# Substitutions in an antibody Fv modelled against a YbaB/EbfC protein

The target is a bacterial YbaB/EbfC family DNA-binding protein.

Target sequence: MAGIFDTLKQLSELRKQAAQFQKLLLNKIVEVSSPGNEIKIKVNGKMEILNLEFSPEVLKPEKKEYLERLFIKTWANAQKEVEKLIRKEIKMQLPNIPF

Starting Fv, numbered sequentially along each chain: VH: EVQLVQSGAEVKKPGASVKVSCKASGYTFTDYWMHWVRQAPGQGLEWIGGIDPKNGKTFYRRKFQGRVTMTADTSTSTVYMELSSLRSEDTAVYYCARTHDYSIFALGYWGQGTLVTVSS VL: DVQVTQSPSSLSASVGDRVTITCRSSQSFLGVPPHLLLSWYLHKPGKAPQLLIYEGSTLESGVPDRFSGSGSGTDFTLTISSLQPEDFATYYCQQVDLGTSTFGQGTKVEIK

The predicted pose of the binder on its target:
């Protein structure tokens, strides 16, 4: 039977492990490009965009709607890749991170 | 085909212990955590805890800490949940459930349930 | 422990109706997107619970496409676009967070 001090220590250790996991995700990088490299998105495991590049060819006024659609698609792909990375990291870290 | 087959119904007196088994088949037993969930009469689902059969690591909901023990026997592909110091409010159907193939946060496969009745 | 609140607690509906159930979850201590931690289940008396939706919106294999999940932040919705006779059941959302898994209180969908 765990005492109150053992329970508080266990909770403290869980929070430490969660903070370490979040720090690990910050350092994991995914780079996703649209076809033809018209958009490049660099994003970390916490879903933070670190760099965003557009080719000059999509920065023309007549390309506005095309660029908007392409960005939405490219960002969705980047999110999917980050989610794959998160699942992989959770699986690799599972012995040290509670469920 | 993934199957989880649980042991039969139990009737216990207050203060006793119960041990429910969950025999797994149709997959690599050590690749997935096994969880236990119960439903008391007229109540919702309540998560109890889980076990990693690969190494025996367990994690229990705080309310059950000190009263529950989960074990795994890799030679028989069977997980056990033992609940001690039984009270009438422990009367429930107890389910084992395996994590989903693609999401470790979801419970994709369930046993048929085991009714545990605690009465004087 | 994490609190997960479902609404409504019960509802009455007819076959063919559109049914919407909501779940408010807690923020995750793991810092991952909240939808990765949220699942929906169907439960009938005398039967095991059945997974319907995982990761907030992904339909489980073999589940009819009249079921859909959506949401953002900590607010999630299960929708049944056209209720069928076999859909009268109790529905649960589930959230996982730091060392715990928590089910909502349940929503009983009854025939009108």
């Amino acid at each position: 039977m765990a005492g109150i001090f053992d329970t508080l220590k266990q909770l403290s250790e869980l929070r430490k492990q969660a903070a370490q996991f979040q720090k690990l995700l910050l350092n994991k990088i995914v780079e996703v490009s649209s076809p033809g490299n018209e958009i490049k998105i660099k994003v970390n495991g916490k879903m933070e965009i670190l760099n965003l590049e557009f080719s000059p060819e999509v920065l023309k006024p007549e390309k506005k709607e095309y660029l908007e659609r392409l960005f939405i698609k490219t960002w969705a792909n980047a999110q999917k890749e980050v989610e794959k990375l998160i699942r992989k990291e959770i699986k690799m870290q599972l012995p040290n991170i509670p469920f | 085909e993934v199957q989880l087959v649980q042991s039969g119904a139990e009737v216990k007196k207050p203060g006793a212990s119960v041990k429910v088994s969950c025999k797994a088949s149709g997959y690599t037993f050590t690749d997935y955590w096994m969880h236990w969930v119960r439903q008391a009469p007229g109540q919702g689902l309540e998560w109890i805890g889980g076990i990693d059969p690969k190494n025996g690591k367990t994690f229990y909901r705080r309310k059950f800490q000190g009263r529950v023990t989960m074990t795994a026997d890799t030679s028989t592909s069977t997980v056990y949940m033992e609940l001690s110091s039984l009270r009438s409010e422990d009367t429930a159907v107890y389910y084992c459930a395996r994590t989903h193939d693609y999401s470790i946060f979801a419970l994709g496969y369930w046993g048929q349930g085991t009714l545990v009745t605690v009465s004087s | 422990d994490v609190q997960v609140t479902q609404s409504p607690s019960s509802l009455s509906a007819s076959v063919g109706d559109r049914v919407t159930i909501t779940c408010r979850s807690s923020q995750s201590f793991l810092g991952v997107p909240p939808h990765l931690l949220l699942s929906w289940y169907l439960h009938k008396p005398g039967k095991a619970p059945q997974l319907l939706i995982y990761e907030g919106s992904t339909l489980e294999s073999g589940v009819p496409d009249r079921f859909s999940g959506s949401g953002s932040g900590t607010d999630f919705t299960l929708t049944i676009s056209s209720l069928q006779p076999e859909d009268f059941a109790t529905y649960y959302c589930q959230q996982v967070d730091l060392g715990t898994s928590t089910f909502g209180q349940g929503t009983k969908v009854e025939i009108k």

All structures and binding outcomes described here are computed predictions, not measurements.

(1) Light Phe29Leu is expected to enhance affinity and replaces the starting design as the reference. Either residue makes a backbone hydrogen bond to target Gln22, so the local contact does not explain the gain. Elsewhere, heavy Thr58 gains a backbone hydrogen bond to target Gln10 and heavy Gln65 meets target Gly3, while heavy His35 leaves target Phe99 and light Leu98 leaves target Arg15.

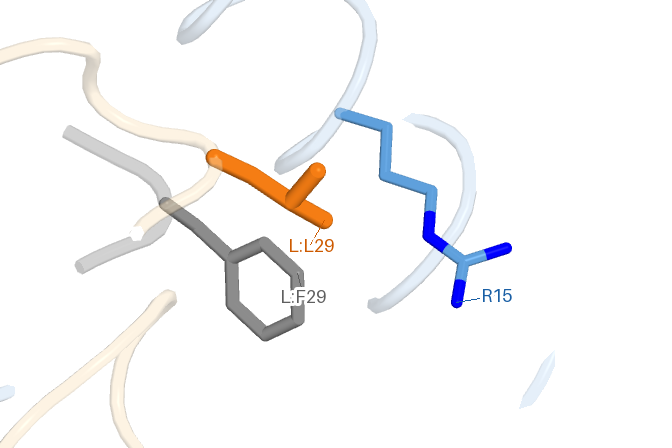
Light Phe29Leu near target Arg15, with the old side chain gray, the new one orange and the target blue. Each close-up shows one of several predicted models, with close polar atoms joined by dashes; only those that persist from model to model count as bonds in the text.

(2) Heavy Thr58Tyr with light Leu98Asp gives a large predicted loss, and the Fv cannot be placed reliably. In the reference, the threonine's backbone bonds to target Gln10 and the leucine rests on target Leu14. A carboxylate probably suits that nonpolar contact poorly, although the bulky tyrosine could also be responsible.

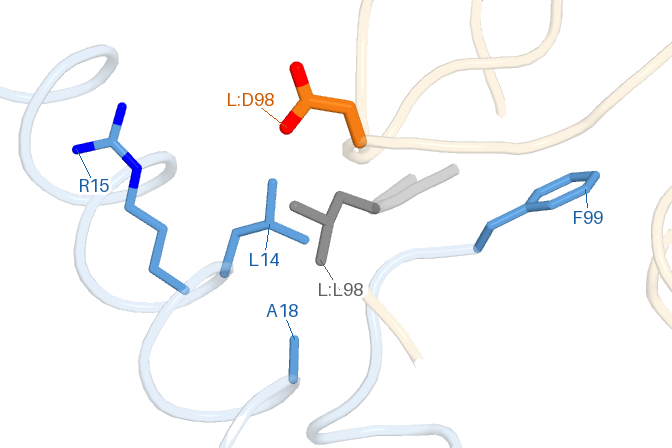
Light Leu98Asp with target Leu14, Arg15, Ala18 and Phe99.

(3) Light Val32Met is expected to be a much weaker binder. Valine sits against target Ile86, whereas the methionine variant yields no dependable structure. The site may have room only for a compact side chain.

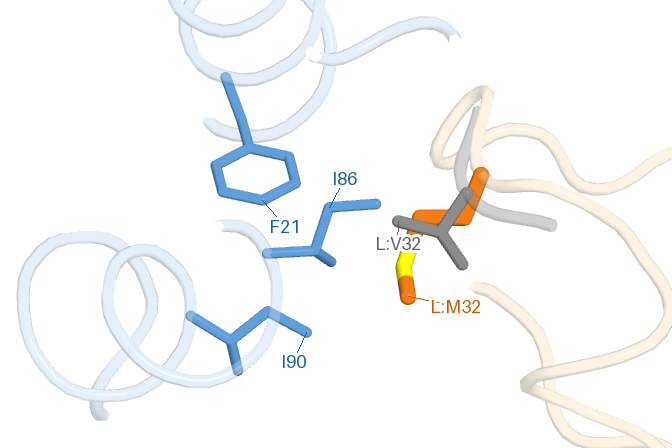
Light Val32Met with target Phe21, Ile86 and Ile90.

(4) Light Leu30Asn with light Glu55Asp is expected to reduce affinity sharply, and the resulting contacts are uncertain. The leucine originally touches target Phe99, and the glutamate forms a salt bridge with target Arg87. Asparagine may be too polar for the ring, or aspartate too short to reach the arginine.

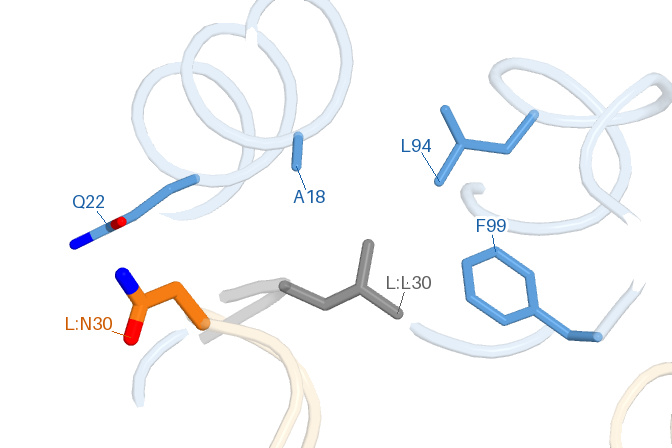
Light Leu30Asn with target Ala18, Gln22, Leu94 and Phe99.

(5) Light Leu36Ser with light Val96Met makes a far poorer predicted binder, with no well-defined binding mode. In the reference, the leucine lies against target Glu83 and Ile86, and the valine against target Phe99. Serine offers less nonpolar surface and methionine needs more room, so either could disturb the fit.

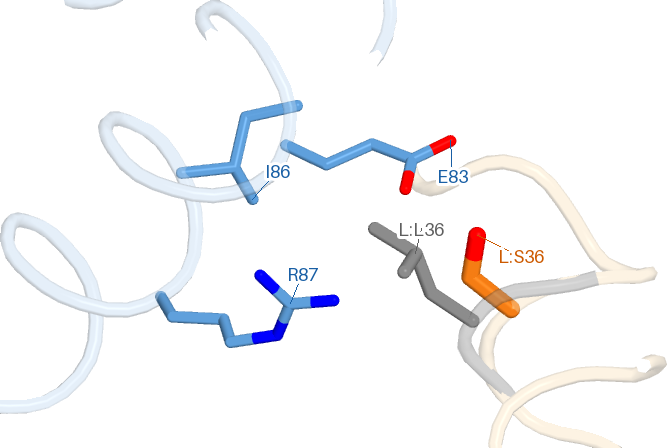
Light Leu36Ser, laid onto the reference pose, with target Glu83, Ile86 and Arg87.

(6) Heavy Trp33Lys leaves predicted affinity essentially unchanged and is not retained. Tryptophan contacts target Ile97 and Pro98, whereas lysine hydrogen-bonds to the backbone of target Ile97 and Phe99 and leans on the latter. Bonds to the target's tail plausibly compensate for the lost aromatic packing.

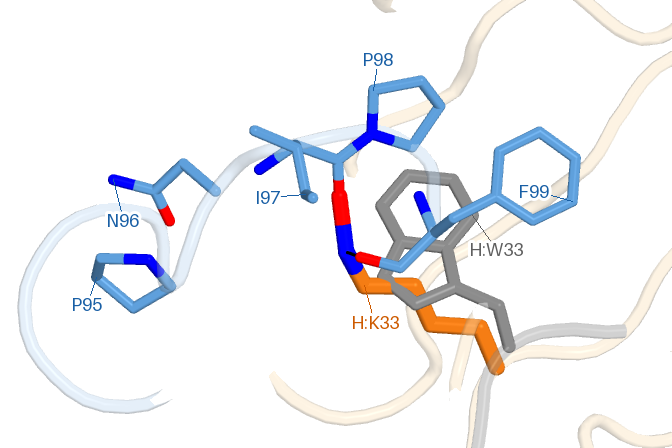
Heavy Trp33Lys beside target Pro95 through Phe99.

(7) Light His35Ser brings a predicted loss. Histidine both hydrogen-bonds to target Glu83 and presses against it, while serine only grazes it. Serine can also donate a hydrogen bond, but appears too short to do so here.

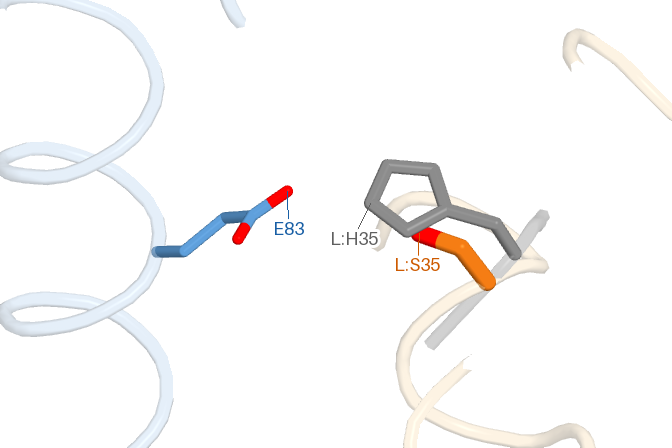
Light His35Ser with target Glu83.

(8) Light Gly31Tyr with light Leu36Thr is expected to be a much weaker binder, and its position on the target is unresolved. The glycine lies at the edge of target Gln22 and Lys46, where a ring may not fit. Threonine may also fail to replace the leucine's packing against target Glu83 and Ile86, and the two effects cannot be separated.

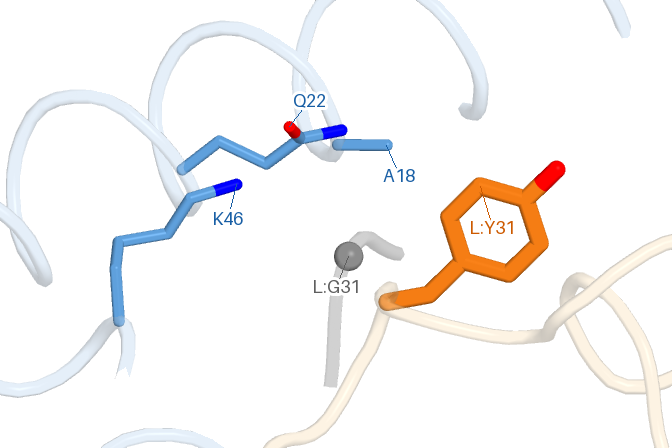
Light Gly31Tyr, laid onto the reference pose, with target Ala18, Gln22 and Lys46.

(9) Heavy Asp52Tyr with light Leu98Ile gives a better predicted binder, which becomes the reference. The aspartate has no persistent partner, but tyrosine reaches target Leu94 and Pro95. Isoleucine keeps the contact with target Leu14 and adds Gln17, Ala18 and Ile97. Heavy Ile104 also settles against target Ile90 and Leu94, and light Gly99 forms a main-chain hydrogen bond with target Pro98, although hydrogen bonds to target Gln10 and Asn96 disappear. Broader nonpolar packing probably underlies the gain, but neither substitution can be credited alone.

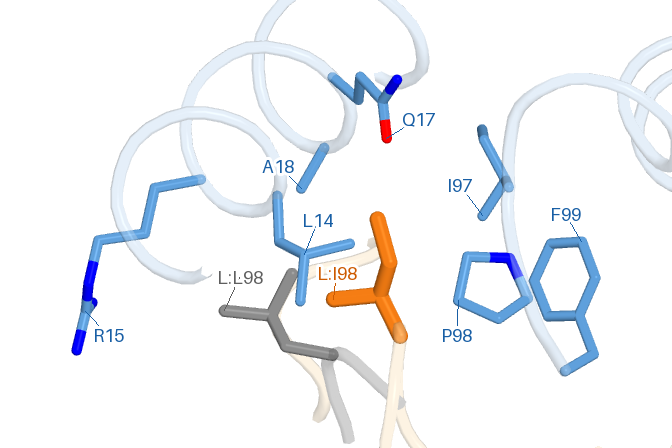
Light Leu98Ile with target Leu14, Gln17, Ala18, Ile97 and their neighbours.

(10) Heavy Trp33Lys, now in the new reference, is neutral for predicted affinity and is set aside. The tryptophan's contact with target Pro98 gives way to hydrogen bonds with the backbone of target Leu94, Ile97 and Phe99, plus packing against Leu94 and Phe99. Heavy Phe59 meanwhile trades target Leu14 for Phe99, and the exchanges seem to balance.

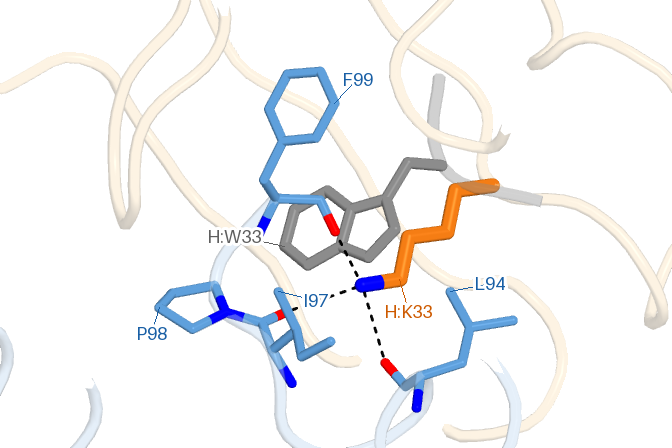
Heavy Trp33Lys with target Leu94, Ile97, Pro98 and Phe99.

(11) Heavy Trp33Lys, Asp101Glu and Tyr102Asp together produce a predicted gain, and all three enter the reference. Lysine exchanges the tryptophan's contact with target Pro98 for backbone hydrogen bonds at target Leu94 and Ile97. Glutamate brushes target Lys91, where aspartate had no lasting contact. Heavy Asp102 gives up the tyrosine's hydrogen bond and packing with target Arg87, against which light Glu55 now packs. Added negative charge may complement this basic stretch of helix. Because lysine alone is neutral, the gain seems to need one or both of the other substitutions.

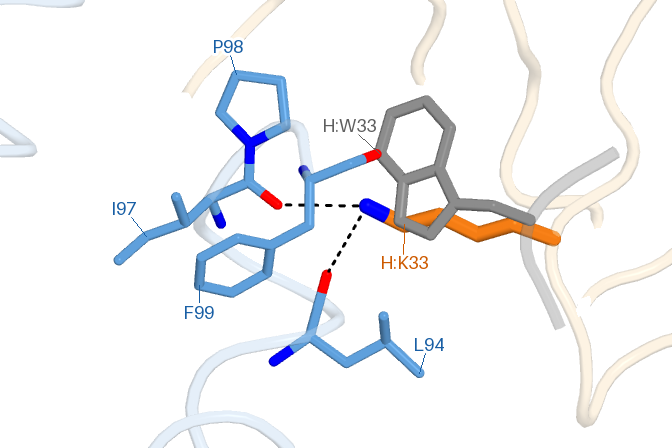
Heavy Trp33Lys beside target Leu94 and Ile97 through Phe99.

(12) Light Leu30Ser is expected to reduce affinity greatly. Leucine spans target Phe21 and Phe99, whereas serine reaches only Phe21. Light Ile98 picks up target Phe99 but loses Gln17. This single substitution suggests that a hydrophobic bridge between the two rings is important.

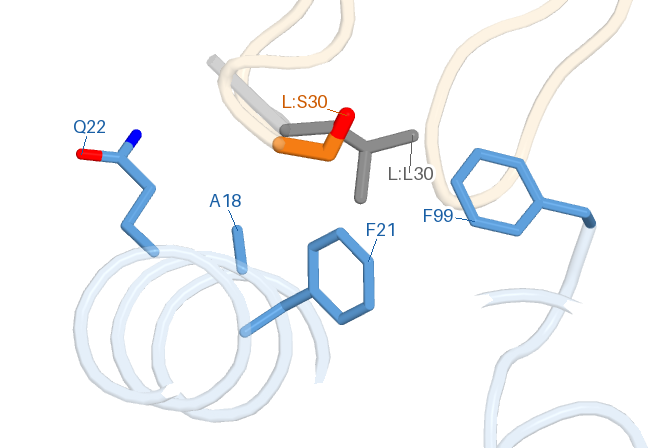
Light Leu30Ser with target Ala18, Phe21, Gln22 and Phe99.

(13) Heavy His100Asp makes no appreciable difference to predicted binding, and the reference stands. Neither side chain engages the target consistently, which suggests that extra negative charge in CDR-H3 is not sufficient in itself.

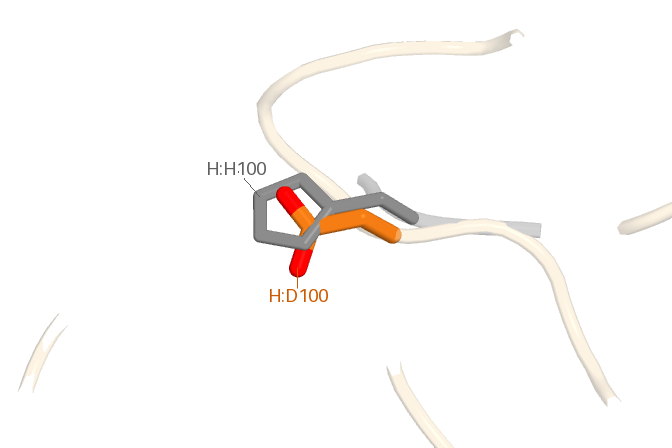
Heavy His100Asp, with no target residue near enough to be drawn.

(14) Heavy Lys33Asn, heavy Phe105Lys and light His35Pro cause a large predicted loss. Asparagine forfeits the lysine's bonds to the backbone of target Leu94 and Ile97. Heavy Lys105 keeps the contact with target Phe99 but loses Ile90, placing a charge beside nonpolar residues. Proline cannot donate the histidine's hydrogen bond to target Glu83. Any of these changes may contribute.

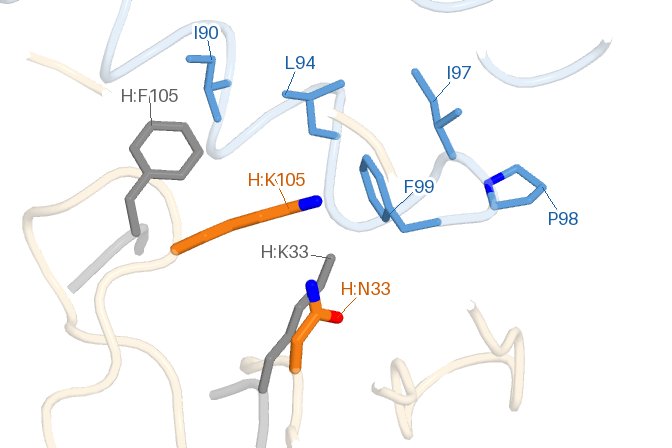
Heavy Lys33Asn and Phe105Lys with target Ile90, Leu94 and Ile97 through Phe99.

(15) Light Leu29Ile is a comparable predicted binder and is not carried forward. It preserves the backbone hydrogen bond to target Gln22 and adds packing against target Arg15 and Ala18. This may be offset by light Leu30 slipping from target Phe21 and light Leu36 from target Ile86.

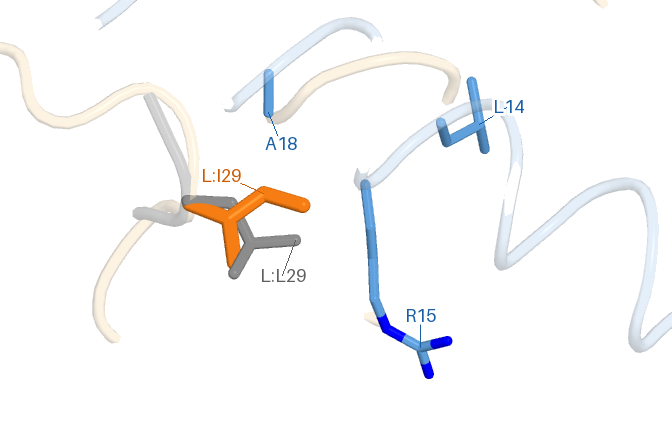
Light Leu29Ile with target Leu14, Arg15 and Ala18.

(16) Heavy Phe105Tyr, light Leu29Tyr and light Ile98Val yield a poorer predicted binder. Heavy Tyr105 loses the phenylalanine's hold on target Ile90 and Phe99, perhaps because its hydroxyl is hard to bury. The smaller valine retains only target Leu14 from the isoleucine's broad footprint. Light Tyr29 adds a hydrogen bond and packing with target Arg15, apparently without making up the difference.

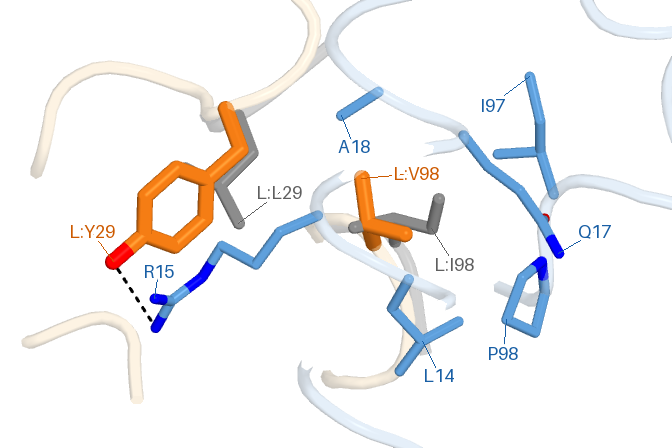
Light Ile98Val and Leu29Tyr with target Leu14, Arg15, Gln17, Ala18, Ile97 and Pro98.

The best design overall is variant 11, which carries heavy Trp33Lys, Asp52Tyr, Asp101Glu and Tyr102Asp with light Phe29Leu and Leu98Ile. It is expected to be a much stronger binder than the starting Fv, although its interface is modelled with only moderate confidence.

Final Fv: VH: EVQLVQSGAEVKKPGASVKVSCKASGYTFTDYKMHWVRQAPGQGLEWIGGIYPKNGKTFYRRKFQGRVTMTADTSTSTVYMELSSLRSEDTAVYYCARTHEDSIFALGYWGQGTLVTVSS VL: DVQVTQSPSSLSASVGDRVTITCRSSQSLLGVPPHLLLSWYLHKPGKAPQLLIYEGSTLESGVPDRFSGSGSGTDFTLTISSLQPEDFATYYCQQVDIGTSTFGQGTKVEIK

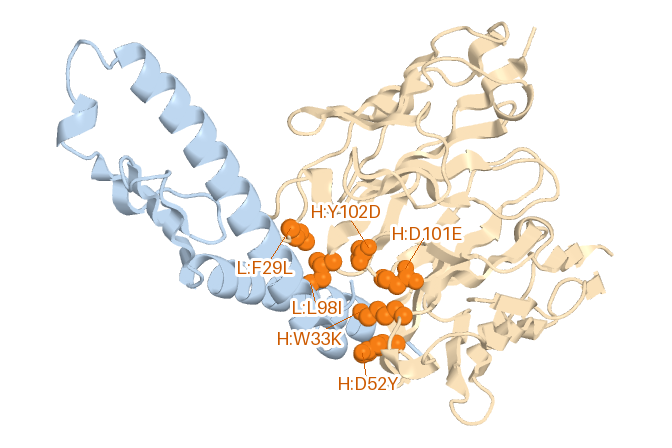
The final complex, with the target pale blue, the binder pale orange and side chains that differ from the start as orange spheres.

The predictions favor a binder that covers the target's nonpolar helical faces and C-terminal tail with closely fitted hydrophobic side chains. The clearest cases are light Leu30, between target Phe21 and Phe99, and the compact light Val32, against target Phe21 and Ile86. Combined substitutions give less direct support to light Leu36 on target Ile86, light Ile98 between target Leu14 and the tail, heavy Tyr52 on target Leu94 and Pro95, and heavy Phe105 on target Ile90 and Phe99.

Around this core, the favored polar residues are long enough to reach their partners: light His35 for target Glu83 and, less certainly, light Glu55 for target Arg87. Heavy position 33 accepts either tryptophan packing or lysine bonding to the tail's backbone, and light position 29 accepts leucine or isoleucine. The predictions argue against serine at light 30 or 35 and methionine at light 32. More tentatively, they disfavor charged or smaller residues at light 98, small polar ones at light 36, and added polarity at heavy 105.